Designing a minibinder against the G domain of ObgE

The target is the OBG-type G domain of the Escherichia coli GTPase ObgE/CgtA: ADVGMLGMPNAGKSTFIRAVSAAKPKVADYPFTTLVPSLGVVRMDNEKSFVVADIPGLIEGAAEGAGLGIRFLKHLERCRVLLHLIDIDPIDGTDPVENARIIISELEKYSQDLATKPRWLVFNKIDLLDKVEAEEKAKAIAEALGWEDKYYLISAASGLGVKDLCWDVMTFII

The starting design is a helical minibinder of 88 residues: SKLSFEELNMLDAQMLEIYEDAKELLDFIMEYMKEHGKTKEMMELQENVMNLLLAIMDILFDKRISYKAVEEKFNELMRFIKRFKELQ

Predicted complex (target, then binder):
Amino acid sequence: ADVGMLGMPNAGKSTFIRAVSAAKPKVADYPFTTLVPSLGVVRMDNEKSFVVADIPGLIEGAAEGAGLGIRFLKHLERCRVLLHLIDIDPIDGTDPVENARIIISELEKYSQDLATKPRWLVFNKIDLLDKVEAEEKAKAIAEALGWEDKYYLISAASGLGVKDLCWDVMTFII
Amino acid sequence: SKLSFEELNMLDAQMLEIYEDAKELLDFIMEYMKEHGKTKEMMELQENVMNLLLAIMDILFDKRISYKAVEEKFNELMRFIKRFKELQ
């Protein structure tokens, strides 16, 4: 994969891949398919495309299929950049800062190679907030994480900010 | 040698469809073994489907390997599964 996706199960990774990919991943209750990366191909034009992969099992990786998921790791380590999706205001009331820290910690346990890849923060589900509120929450979360680089505000569901993110990704990996 | 945007999209979509079908096949195999026990034949089939999934990832990343070769392998595995179900 050119791009790996990180985030809590409800951060919108599947929605993002479905929004950008040439084909939609199936939405089905298949208990063992969560061990297999979900893939998407994002095509910008005739000459420019990239592969995005949802990195499976970071949070739910303690199950019987843990050894199975490791076999995909070699391919995932070919990623050029990681998109860390953060639900900006989780409906379950959990803290976005703590959620992000959990993902970072689990990534380090999963693969040292992936943990050292360039990582971009992507705040998702901003369509549920007004623009100012989304910007203020994103800034606060970034500050709490000690993040000083650029970050993105998107809605995978509505498409807001997604095209600009994808072009930035394409530019980076060229 | 140059494919149109829409031809490239169609090939990408076809490869992803095979990938998704292979994931579904893997789920069937693992569910079957959970319900009926692990056999050498089903363990080998699981391994073959895993290898197919990994090969599709390689093809998508590399962009050089033929869609047709992957489709032929997937069809071979589906025929094996069908015959296996019939021998139950």

Two binder helices cover the site. Helix 1 runs from target R43 across the strand bearing L39 and V41 to the loop bearing K26, Y30 and F32. Helix 2 lies against target R71, F72, H75 and R78. All structures and outcomes here are computed, with no laboratory measurement behind them. Each trial edits the incumbent, the best design so far, and its edits carry forward only if it takes over that role.

Trial 1 combines A13→Q and F61→E. Binder A13 touches target A22, while F61 rests against target A1, V51, H75 and R78. Predicted affinity is about the same. The glutamine meets target A23, and the glutamate hydrogen-bonds to the target A1 backbone and pairs with R78. These polar bonds may offset the lost aromatic packing.

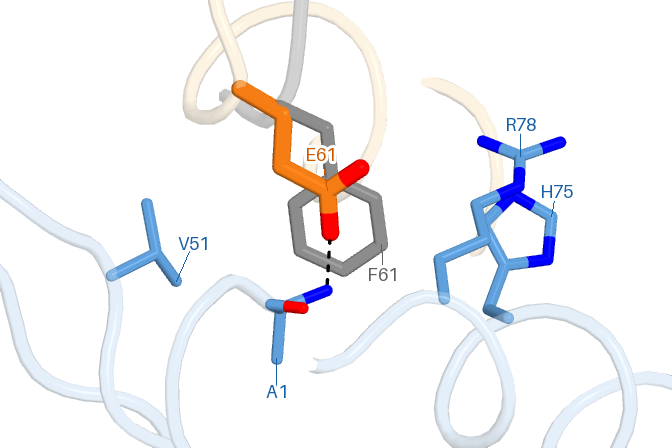
Binder F61→E beside target A1, V51, H75 and R78, with the old side chain gray, the new one orange and the target residues blue. Dashes in these pictures mark polar contacts in a single prediction; only those that persist from model to model count as bonds in the text.

Trial 2 makes E31→K, next to target F32, and L54→E, where leucine packs against target R71, F72 and H75. Predicted affinity holds level. The lysine keeps the ring contact, while the glutamate trades target F72 for a salt bridge to R71 and a hydrogen bond to H75, apparently an even exchange.

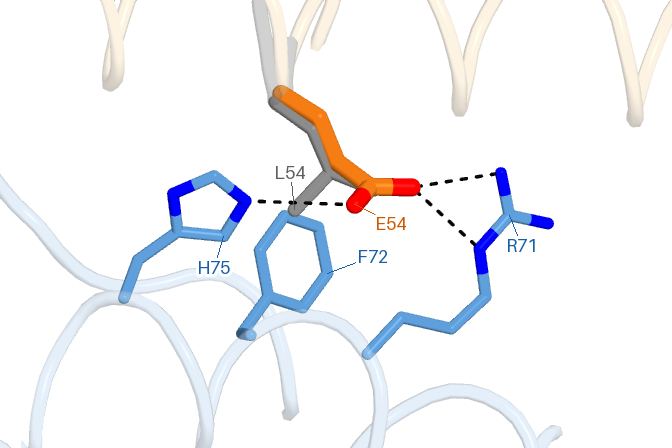
Binder L54→E with target R71, F72 and H75.

Trial 3 pairs K23→E with D58→S. The lysine touches target V36, and the aspartate bonds to target H75 and R78. There is little change in predicted affinity. Binder E23 still reaches target V36, but serine only grazes the aspartate's partners, suggesting that those bonds are dispensable.

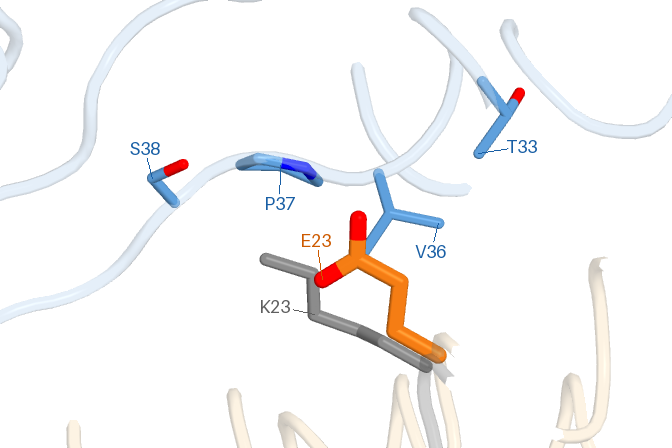
Binder K23→E near target V36, P37 and S38.

Trial 4 introduces Y19→L and D27→V. The tyrosine contacts target V36, L39 and the P37 backbone; the aspartate contacts target Y30 and F32, including the latter's backbone. Predicted affinity is essentially unchanged. Leucine retains target L39 and valine retains Y30. Neither side chain can hydrogen-bond, so the original bonds to the backbone seem inessential.

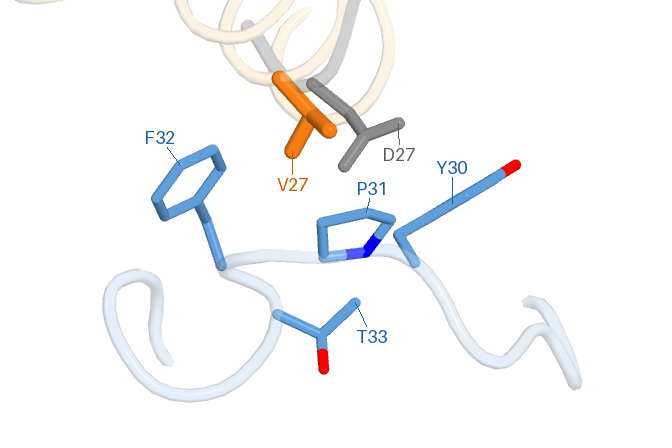
Binder D27→V near target Y30, P31, F32 and T33.

Trial 5 tests M30→F, beside target F32 and L68, with D58→I, replacing the partner of target H75 and R78. The design ties the incumbent in predicted affinity. The larger ring adds target T33, while isoleucine leans on H75 without polar bonds. Gains and losses may cancel.

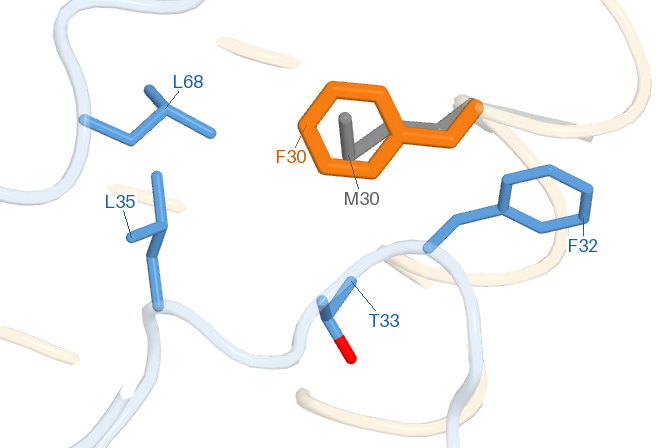
Binder M30→F among target F32, T33, L35 and L68.

Trial 6 makes Y19→F and I81→R. The tyrosine lies on target V36 and L39 and bonds to the P37 backbone; binder I81, in helix 3, has no lasting target contact. Predicted affinity is higher, and both edits enter the incumbent. Phenylalanine keeps the packing without the hydrogen bond, and arginine finds no steady partner. Elsewhere, binder M57 gains target P37, and binder K63 pairs with target D2. Contacts at the edited positions do not explain the gain, and neither edit can be credited alone.

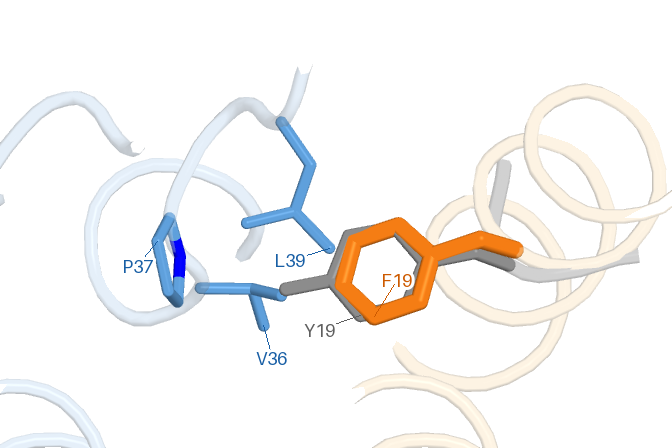
Binder Y19→F with target V36, P37 and L39.

Trial 7 combines E31→K, N51→D and L54→D. The glutamate grazes target F32, the asparagine hydrogen-bonds to target R71, and the leucine covers target R71, F72 and H75. Predicted affinity stays about level. Both aspartates form salt bridges with target R71, binder D54 bonds to target H75, and lysine rests on target F32. Packing lost elsewhere may offset the added attraction.

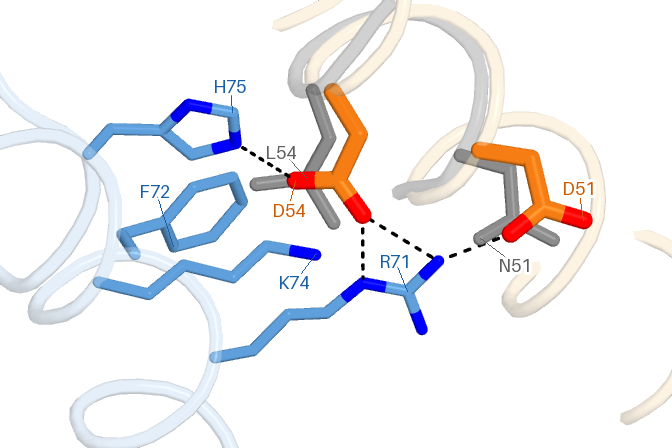
Binder L54→D and N51→D facing target R71, F72, K74 and H75.

Trial 8 makes E31→R, at the edge of target F32, and R83→K, a helix 3 position without steady target contact. Predicted affinity scarcely moves. The new arginine lies against target F32, as lysine does in earlier trials, suggesting that charge matters little here.

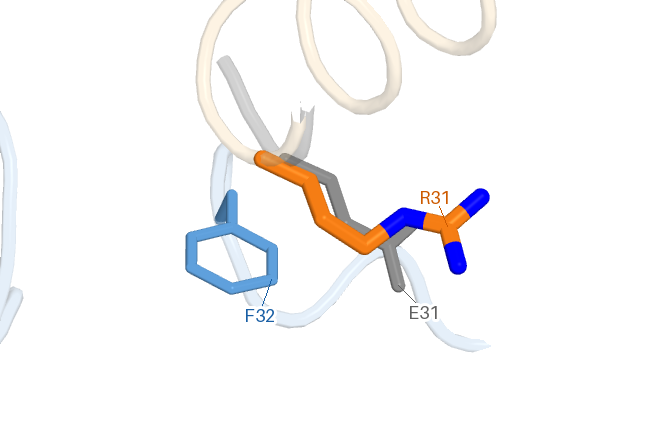
Binder E31→R beside target F32.

Trial 9 introduces F19→R and L54→P. The phenylalanine sits on target V36 and L39, the leucine on target R71, F72 and H75. Predicted affinity is lower. Arginine keeps target L39 and bonds to the P37 backbone, while proline retains only target F72. Proline may distort helix 2, and a charge may suit the nonpolar patch poorly; either could be responsible.

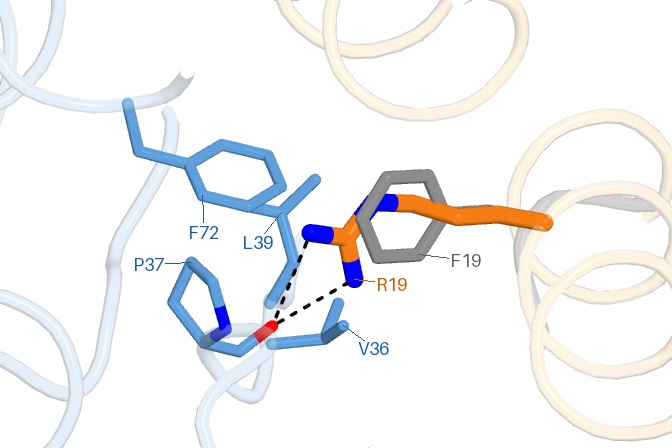
Binder F19→R near target V36, P37, L39 and F72.

Trial 10 pairs E20→I with K34→Y. The glutamate touches target K26, and the lysine skims target F32 and E64. Predicted affinity is comparable to the incumbent's. Isoleucine hardly reaches target K24 and P25, whereas tyrosine settles on target F32, perhaps compensating.

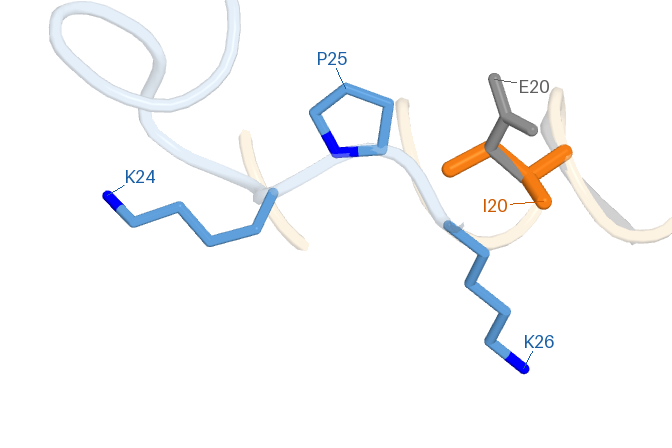
Binder E20→I beside target K24, P25 and K26.

Trial 11 repeats K34→Y, near target F32 and E64, with L54→S, removing the leucine from target R71, F72 and H75. No clear shift in predicted affinity follows. Tyrosine again meets target F32, and binder S54 makes a backbone hydrogen bond with target H75. The leucine's bulk appears replaceable.

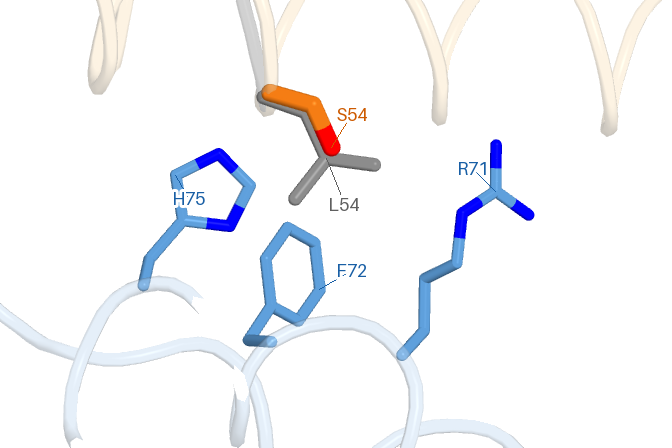
Binder L54→S with target R71, F72 and H75.

Trial 12 makes N9→Q, loosely adjoining target A22 and R43, and L54→A, shortening the side chain against target R71, F72 and H75. Predicted affinity remains similar. Glutamine stays peripheral, and alanine only brushes target F72 and H75, further evidence that the leucine's packing contributes little.

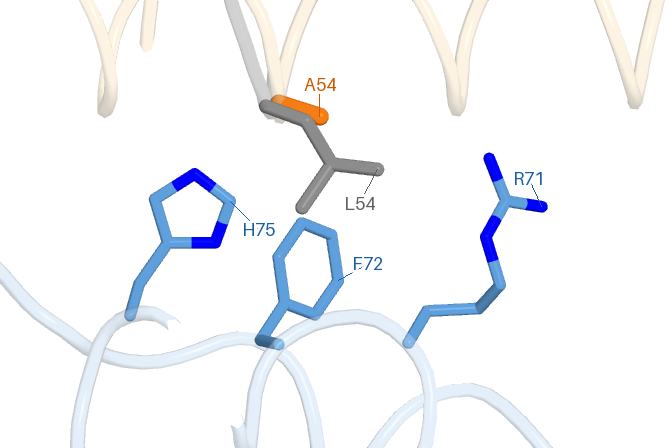
Binder L54→A with target R71, F72 and H75.

Trial 13 combines F5→Q and M30→K. The phenylalanine lies against target R43 and D45, the methionine against target F32 and L68. The result is lower predicted affinity. Glutamine keeps the ring's partners and adds target N46, but lysine leaves the methionine's partners for target T33. Losing that hydrophobic packing is a plausible cause, though removing the aromatic ring may also matter.

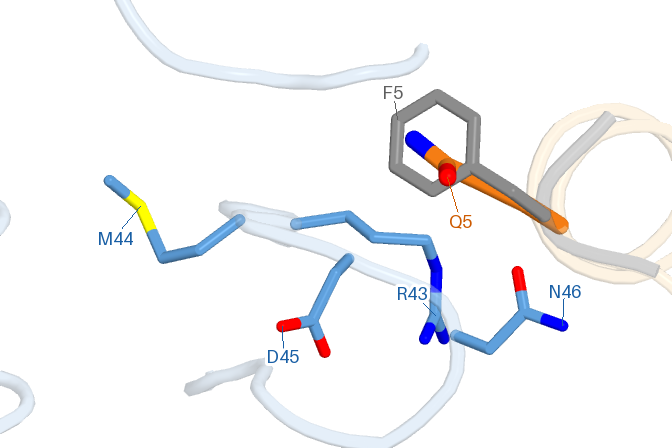
Binder F5→Q near target R43, M44, D45 and N46.

Trial 14 brings together A13→Q, N51→D and F61→E. Alanine touches target A22, asparagine bonds to target R71, and phenylalanine covers target A1, V51, H75 and R78. Predicted affinity comes out higher, and all three edits carry forward. Glutamine spans target A22 and A23, aspartate forms a salt bridge with target R71, and glutamate hydrogen-bonds to target H75 and the A1 backbone. Acids plausibly complement this basic face. Yet each edit has appeared in a neutral trial, so the benefit seems to depend on the combination or the background.

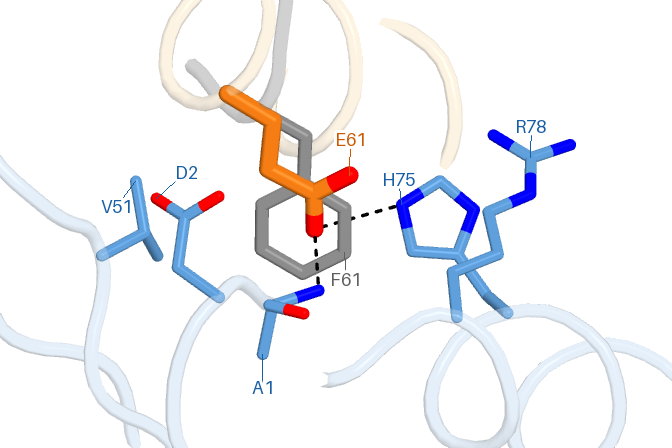
Binder F61→E among target A1, D2, V51, H75 and R78.

Trial 15 makes F19→Y, over target V36 and L39, and L54→D, over target R71, F72 and H75. Predicted affinity is slightly higher, and this becomes the incumbent. Tyrosine restores the bond to the target P37 backbone, while aspartate pairs with target K74 and bonds to H75. Unlike in trial 7, binder D51 and D54 have separate basic partners, which may help, although the tyrosine's share is unknown.

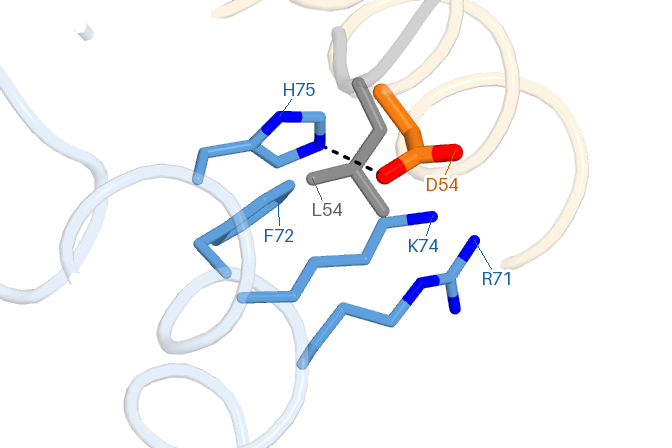
Binder L54→D facing target R71, F72, K74 and H75.

Trial 16 tests E24→Y and E61→L. Binder E24 pairs with target K26 and touches Y30; binder E61 bonds to target A1, H75 and R78. Predicted affinity is far lower. Tyrosine keeps only target Y30, and leucine rests on target A1 and V51. Losing salt bridges on both helices at once may explain the drop. Neither loss is isolated, however, and earlier incumbents accommodate a nonpolar phenylalanine at position 61.

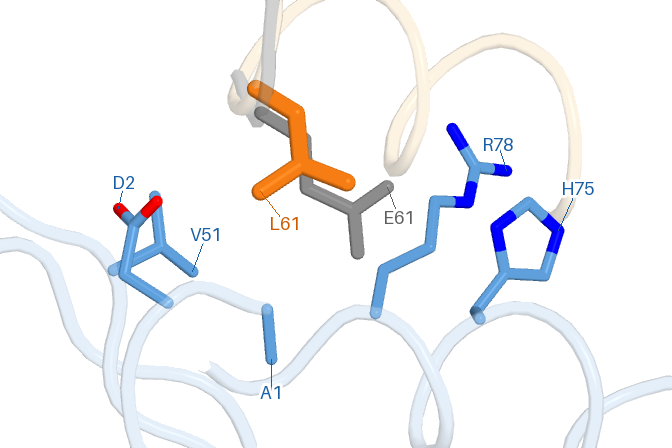
Binder E61→L among target A1, D2, V51, H75 and R78.

The best design comes from trial 15 and has far higher predicted affinity than the start. It carries A13→Q, N51→D, L54→D, F61→E and I81→R, with position 19 back to tyrosine.

Its sequence is: SKLSFEELNMLDQQMLEIYEDAKELLDFIMEYMKEHGKTKEMMELQENVMDLLDAIMDILEDKRISYKAVEEKFNELMRFRKRFKELQ

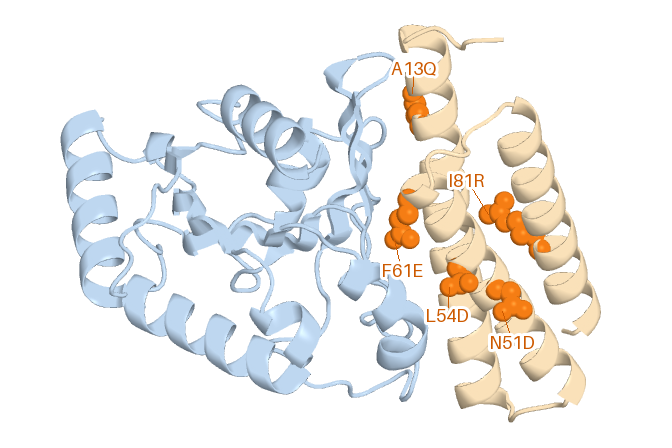
The final complex, with the target pale blue, the binder pale orange and the side chains that differ from the start as orange spheres.

The predictions favor a hydrophobic center bordered by acids. Binder L16 and Y19 cover the region around target L39, and position 19 accepts tyrosine, phenylalanine or leucine. Binder position 30 suits methionine or phenylalanine against target F32 and L68. Binder M50, L53 and M57 extend this packing around target L68 and F72, although they, like binder L16, are untested.

Along helix 2, the favored combination is D51, D54 and E61, facing target R71, K74, H75 and R78. On helix 1, it comes with Q13 against target A22 and A23, and with retained acids opposite target R43 and K26. Binder positions 23, 31, 34 and 58 appear permissive. The changes to avoid are known only in pairs: arginine at 19 with proline at 54, glutamine at 5 with lysine at 30, and above all tyrosine at 24 with leucine at 61.